A proline on one of the target's strands sits in the middle of this site, with side chains from both a helix and a strand of the binder gathered around it. The target is a BFN domain-containing protein from Thermofilaceae, and the binder is a 69-residue minibinder.

Target sequence: MSEEEVKYYKADIAGLYPIKVPQPEGEQTAYLLLLETAEWKDKALPIIIGENEGLAIQSALMGVKYERPMTHDLIVSILDALGVEVEKVSIDALLNNSVYTATIYLKRTVNGKVEEINVDSRPSDGIAIAVRTGSPIYVAAHLEKHARRLEELGI

Starting binder: MSEEEEERRQIRRLAEIGERYGPIFMLEVNGRLFIYMLRDGELIILFLGDEDVSLEEAVRKAEEEAARQ

A model of the two together, with the target as the first chain:
Amino acid sequence: MSEEEVKYYKADIAGLYPIKVPQPEGEQTAYLLLLETAEWKDKALPIIIGENEGLAIQSALMGVKYERPMTHDLIVSILDALGVEVEKVSIDALLNNSVYTATIYLKRTVNGKVEEINVDSRPSDGIAIAVRTGSPIYVAAHLEKHARRLEELGI
Amino acid sequence: MSEEEEERRQIRRLAEIGERYGPIFMLEVNGRLFIYMLRDGELIILFLGDEDVSLEEAVRKAEEEAARQ
């Protein structure tokens, strides 16, 4: 088994919940994103994301359209205009035990040849795009150690 | 002291706990309050809304759990 090969599982969004962060002057809104896989029985990976990032995912999940396009809608429109397909998005690692990383896998055909282009991303941005394009989401298998049982989350 | 003043005091206390031990997050689901902490990329449960306790007691339990981590 190669040390550079990372195993991935197909993931789905199990939930997206607004949460509150206490501040000296009051409260700030954030979101708790839960990712599940068939391989992680009764567990979900919890990812804390910002308010705007949570709204971007929420709007895509609910099919809500604003009169002015959101940033992620514009990104998808630009990719479409350039003939670029979103193949998949992966959640790859938790760096320094603090920041989750993701990769957006893009491809296009130029003169009959397939070109692959990978872009580093926050999980929230990658997921917001993937939901909009109907592209699959994957999580690295080694992230199971950060997954929590749904019973422990009280949800 | 009004209930609003007491609630504001407890929210401020949670913010102070967050500064000391790590970011604190609150979630309310079906009228039940949950309090979590993020530490080293791990979501740690400080208080589950399984009991009918005052906000003050919930915050006290959350602080005790944060200190235990």

All structures and binding outcomes here are predictions about the interface, and none has been checked by experiment.

That proline is target Pro22, surrounded by binder Ile11, Leu14 and Ala15 from helix 1 and Ile24 and Met26 from strand 1. Binder Phe25 covers target Ile19, Val21 and Ile48, while binder strands 2 and 3 meet the target's C-terminal end. Each candidate is made from the best design so far, which I call the template, and every swap is in the binder.

The first candidate combines p.Met26Gln and p.Asp40Ser. Met26 makes a backbone hydrogen bond with target Lys20 and lies against Lys20 and Pro22, while Asp40, in a loop, only grazes target Asn97. With these swaps, the modelled complex seems more loosely bound. No reliable pose emerges. A polar amide may be a poor neighbour for the proline ring, though the two swaps cannot be separated.

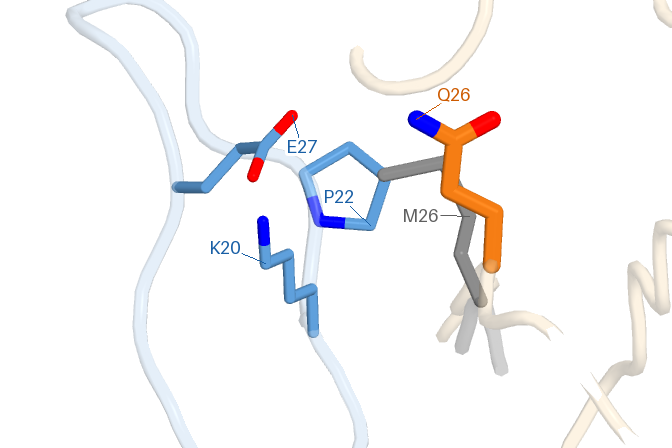
The p.Met26Gln swap overlaid on the template's pose near target Lys20, Pro22 and Glu27, with the old side chain gray, the new one orange and target residues blue. The close-ups each come from a single predicted structure, whose polar contacts are dashed; the description keeps to bonds found in a majority of the models.

Next come p.Ile24Asn and p.Tyr36Leu. Ile24 rests on target Pro22, and Tyr36, on strand 2, hydrogen bonds to the backbone of target Leu153. Predicted binding is worse than that of the template. The binder cannot be placed with confidence. One swap gives up a hydrophobic side chain and the other a hydroxyl, and either could matter.

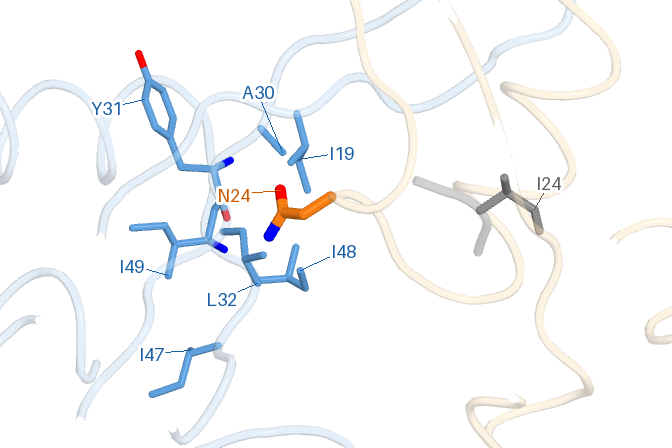
The p.Ile24Asn swap overlaid on the template's pose, with target residues including Ile19, Leu32 and Ile48.

Another candidate pairs p.Ile24Gln, again beside target Pro22, with p.Leu43Val on strand 3. Leu43 contacts target Pro46, and its backbone hydrogen bonds to target Arg148. The pair seems to diminish predicted affinity. There is no dependable pose to inspect, but glutamine may be too polar for the proline, or valine too short to fill leucine's place.

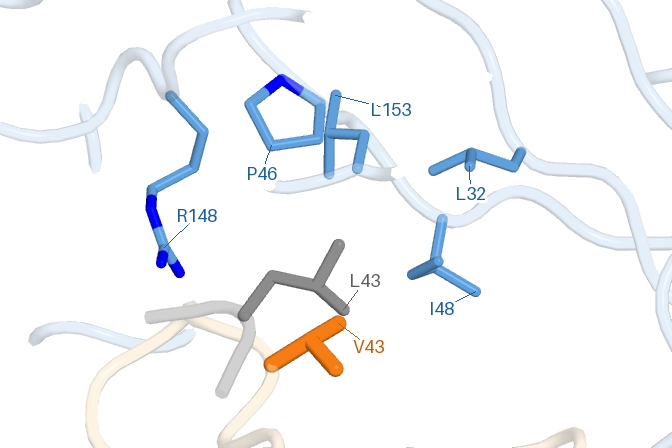
The p.Leu43Val swap overlaid on the template's pose near target Leu32, Pro46, Ile48, Arg148 and Leu153.

Further along strand 3, p.Ile45Leu changes a residue that leans on target Glu152. If this swap is made, binding is predicted to be far better, and the candidate becomes the template. Leu45 only brushes target Glu152, Leu153 and Gly154. Elsewhere, binder Leu43 gains target Leu32, and binder Leu27 loses target Ile155. These contacts do not explain so large a gain, although moving the side chain's branch away from the backbone may let the strand settle differently.

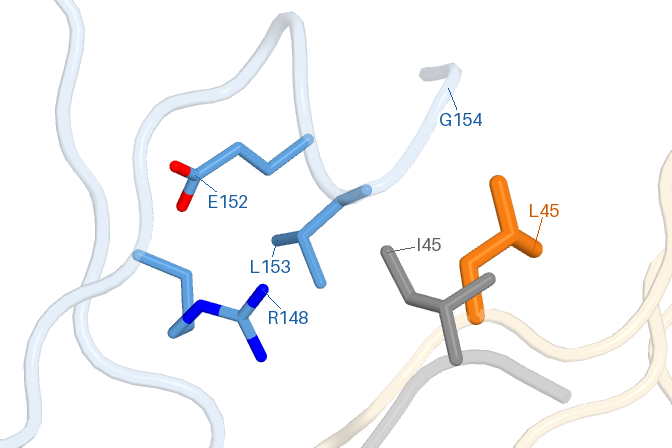
The p.Ile45Leu swap beside target Arg148, Glu152, Leu153 and Gly154.

On that background come p.Met26Asp and p.Arg32Gln. Met26 still has its backbone bond to target Lys20, and Arg32, on strand 2, just reaches target Gly154. Set against the template, this variant is predicted to be a far weaker binder. The pose shifts, neither new residue keeps a consistent contact, and binder Gly41 loses its backbone bond to target Asn97. Aspartate is charged and a poor strand former, so it plausibly upsets the pairing with the target.

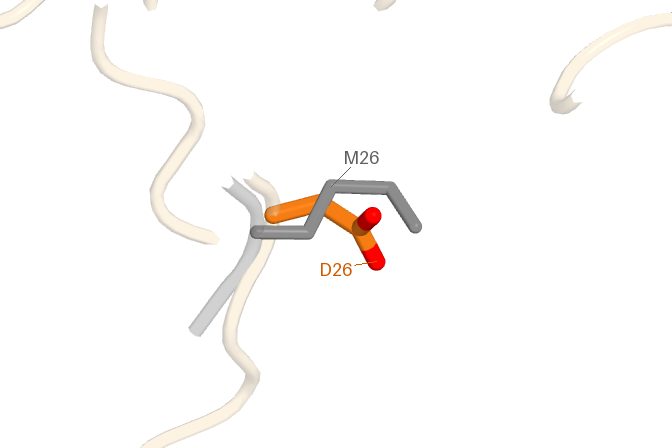
The p.Met26Asp swap with the old binder overlaid on the new pose, where no target residue is near enough to draw.

The following candidate carries p.Met26Ile, at the same backbone link to target Lys20, and p.Phe34Tyr. Phe34, on strand 2, lies over target Gly154 and Ile155. The computed outcome is a gain, and both swaps join the template. Ile26 keeps the backbone bond and adds contact with target Pro22, while Tyr34 hydrogen bonds to the backbone of target Gly154. A hydrophobe that favors strands and a well-placed hydroxyl are both reasonable explanations, so neither gets sole credit.

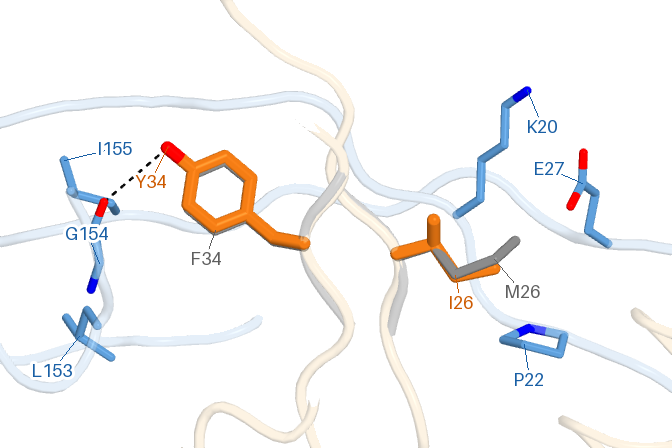
The p.Met26Ile and p.Phe34Tyr swaps with target Lys20, Pro22, Glu27 and Leu153 through Ile155.

Now take p.Ile26Glu with p.Glu42Asn. Ile26 touches target Lys20 and Pro22, and Glu42, on strand 3, skims target Arg148. With these swaps, the modelled complex seems much more loosely bound. Glu26 retains the backbone bond but puts its negative charge near target Glu27, and target Pro22 loses contact with both this position and binder Ile11. Asn42 gains a hydrogen bond to target Arg148 as binder Leu43 loses one. Charge repulsion and a less covered proline are the likely costs.

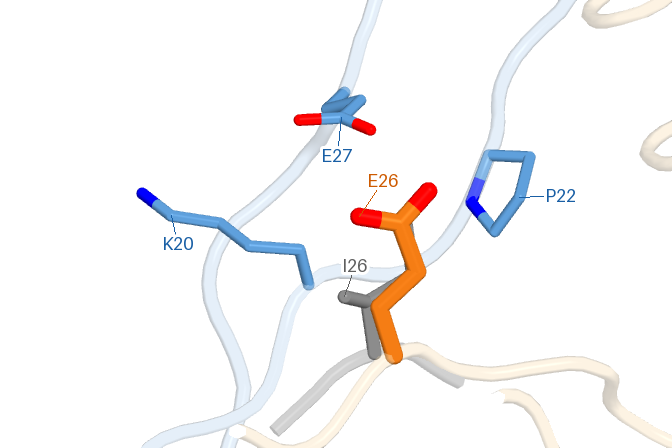
The p.Ile26Glu swap near target Lys20, Pro22 and Glu27.

The single swap p.Leu27Phe enlarges a strand 1 residue that sits against target Tyr17 and Ile19. Predicted binding is far worse than that of the template. Phe27 keeps target Ile19 but loses Tyr17. That is a small visible change for a large drop, but it suggests that a rigid ring fits this spot less well than leucine does.

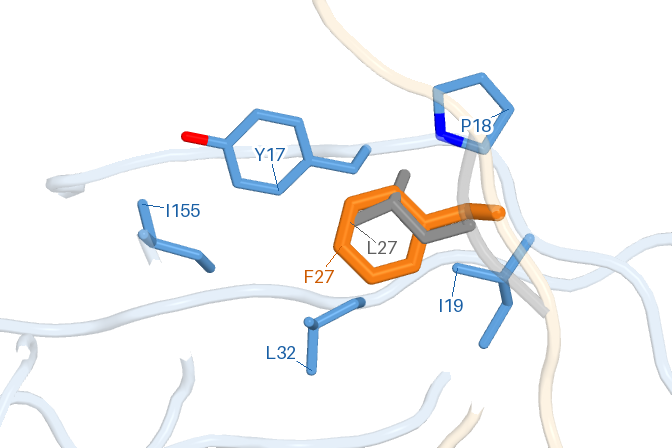
The p.Leu27Phe swap among target Tyr17, Pro18, Ile19, Leu32 and Ile155.

In helix 1, p.Arg12Val replaces a residue in only glancing contact with target Pro24. The swap seems to leave predicted affinity intact, and the template keeps Arg12. Val12 touches the same proline just as lightly, so the position probably contributes little to the interface.

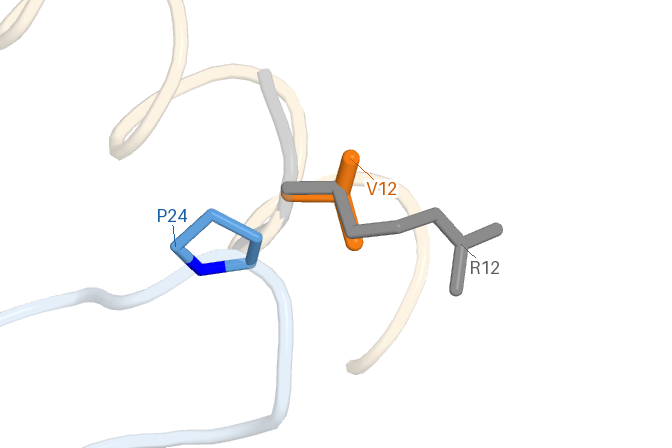
The p.Arg12Val swap next to target Pro24.

Then come p.Val29His and p.Glu42Phe. Val29, on strand 1, has no lasting contact with the target, and Glu42 is at the fringe of target Arg148. If both swaps are made, binding is expected to be better, and both are carried forward. His29 settles against target Tyr17, Phe42 lies on target His146 and Arg148, and the backbone of binder Gly41 gains a hydrogen bond to that histidine. The two rings appear to extend the interface, though this candidate cannot say which matters more.

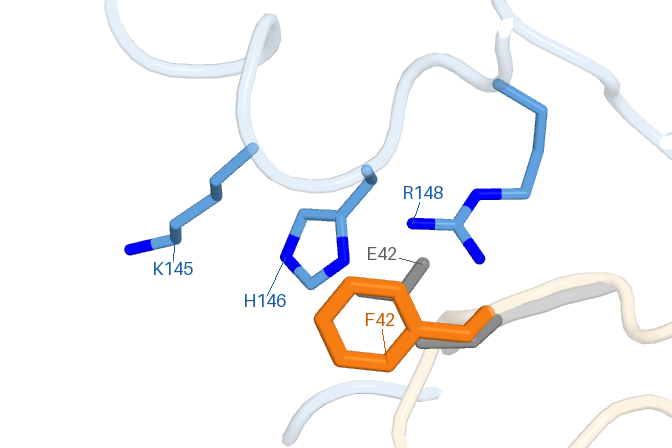
The p.Glu42Phe swap beside target Lys145, His146 and Arg148.

The next pair is p.Tyr34Arg and p.Phe42Tyr. Tyr34 bonds to the backbone of target Gly154 and also touches Ile155, while Phe42 spans target His146 and Arg148. This variant is predicted to be a roughly equivalent binder, so the template stands. Arg34 preserves the hydrogen bond, and Tyr42 keeps only the histidine contact. Binder Leu45 gains packing with target Glu152 and Leu153, and binder Ile11 loses target Glu27. Arginine can apparently stand in for tyrosine as a donor, with the other small changes evening out.

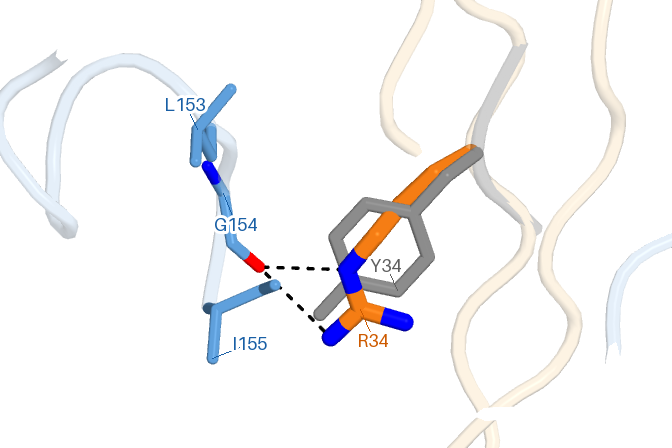
The p.Tyr34Arg swap with target Leu153, Gly154 and Ile155.

Another candidate makes p.His29Arg and p.Phe42Glu, replacing the ring on target Tyr17 and the ring on target His146 and Arg148. The computed outcome is a wash, and neither swap is kept. Arg29 still contacts target Tyr17 and bonds to the backbone of Gly154, a bond that binder Tyr34 gives up. Glu42 hydrogen bonds to target His146, and binder Tyr36 switches from target Leu153 to Glu152. This candidate differs from the previous template only at position 29 yet matches the current one, which suggests that a side chain reaching the target from there is useful.

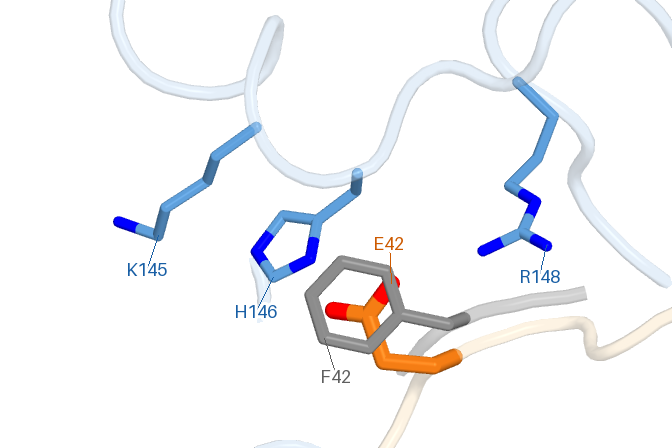
The p.Phe42Glu swap near target Lys145, His146 and Arg148.

Back on strand 1, p.Ile24Leu and p.Leu27Ala arrive together. Ile24 sits on target Pro22, and Leu27 on target Tyr17 and Ile19. The pair seems to diminish predicted affinity sharply. Leu24 only skims target Lys20, Val21 and Pro22, and Ala27 scarcely reaches target Pro18 and Ile19. Packing thins at both places, probably through altered shape at one and lost bulk at the other.

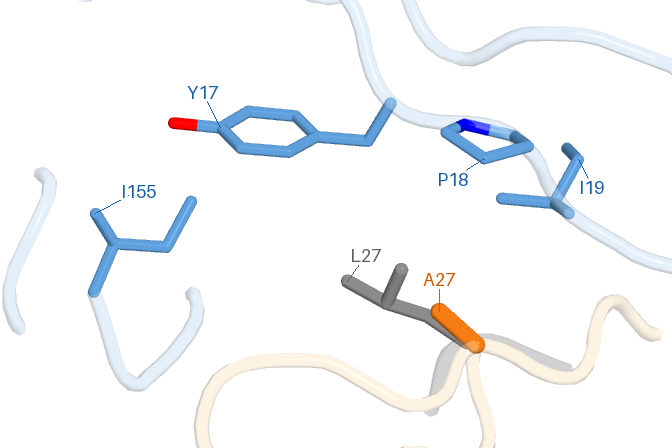
The p.Leu27Ala swap with target Tyr17, Pro18, Ile19 and Ile155.

Consider p.His29Val with p.Tyr36Phe. His29 contacts target Tyr17, while Tyr36 rests on target Leu153 and bonds to its backbone. If these swaps are made, binding is expected to be far poorer. No trustworthy pose results. Earlier templates dock with Val29, so suspicion falls on the missing tyrosine hydroxyl, though that swap is not tested alone.

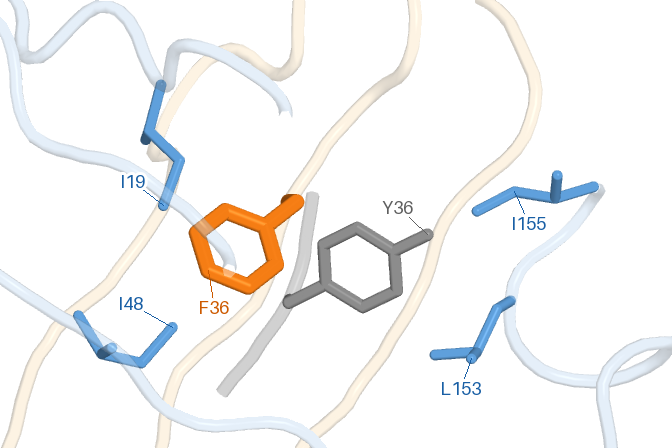
The p.Tyr36Phe swap among target Ile19, Ile48, Leu153 and Ile155.

A further candidate has p.Ile11Pro and p.Leu27Asp. Ile11 touches target Pro22 and Glu27, and Leu27 covers target Tyr17 and Ile19. Set against the template, the variant is predicted to be a much weaker binder. Its placement is too uncertain to read contacts from. Proline may distort helix 1, and aspartate would bring a charge to a hydrophobic patch, so either could be responsible.

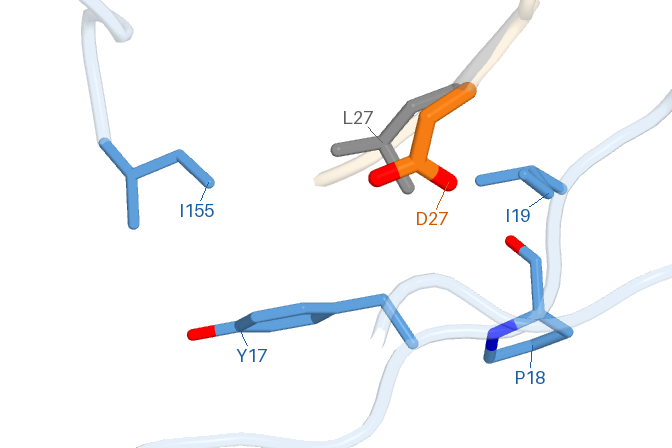
The p.Leu27Asp swap overlaid on the template's pose near target Tyr17, Pro18, Ile19 and Ile155.

The swaps p.Leu14Glu and p.Leu48Asn replace a helix 1 leucine that lies on target Pro22 and a strand 3 leucine that brushes target Gly154. The computed outcome is a loss. Glu14 still reaches the proline but sits near the like charge of target Glu27, and Asn48 remains marginal. Binder Ile26 loses target Pro22 and binder Leu43 loses target Leu153, although binder Leu27 picks up target Ile155. Repulsion beside the proline is again a plausible cause.

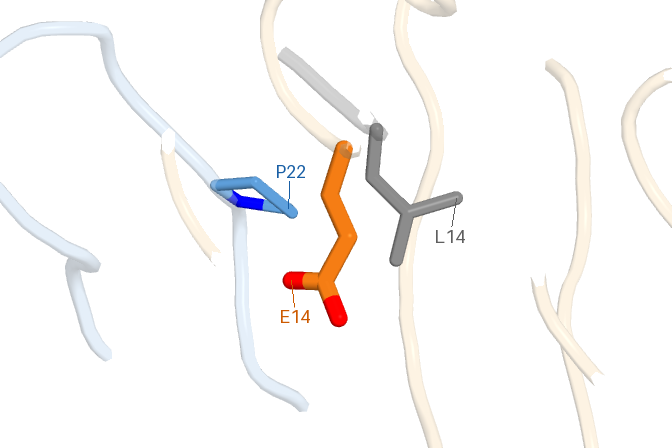
The p.Leu14Glu swap next to target Pro22.

The best design overall carries p.Met26Ile, p.Val29His, p.Phe34Tyr, p.Glu42Phe and p.Ile45Leu. It is predicted to bind far better than the starting design, and its interface is modelled with confidence.

Final binder: MSEEEEERRQIRRLAEIGERYGPIFILEHNGRLYIYMLRDGFLILLFLGDEDVSLEEAVRKAEEEAARQ

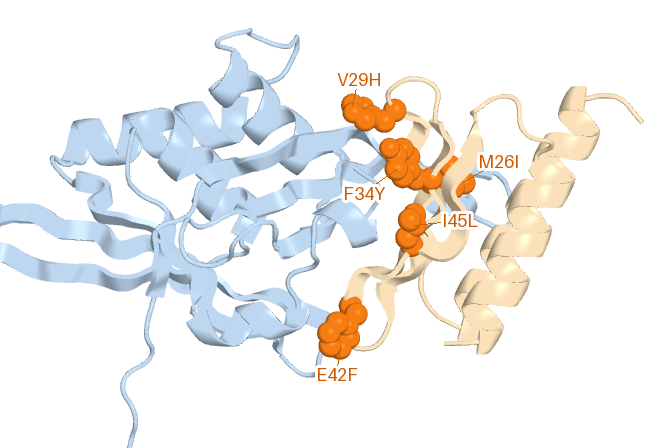
The whole final complex, with the target pale blue, the binder pale orange and side chains that differ from the start shown as orange spheres.

For this target, the predictions favor a hydrophobic collar around target Pro22, built from binder Ile11, Leu14, Ala15, Ile24 and Ile26, with the backbone of position 26 paired to target Lys20. Along the same binder strand, they favor Leu27 over both a larger ring and smaller residues, and histidine or arginine at 29 to reach target Tyr17. Binder Phe25 covers a hydrophobic patch too, but is never varied.

At the target's C-terminal end, the favored designs offer hydrogen bond donors to the backbone, with tyrosine at binder position 36 and tyrosine or arginine at 34. They keep Leu43 and have leucine at 45, the one swap with a large predicted gain on its own. Binder positions 12 and 42 look tolerant.

The predictions disfavor acidic side chains at binder positions 14 and 26, near target Glu27, along with polar residues at 24, 26 or 27, proline in helix 1 and removal of the Tyr36 hydroxyl. Those warnings come from paired swaps, so each is less certain than the single-swap results at positions 27 and 45.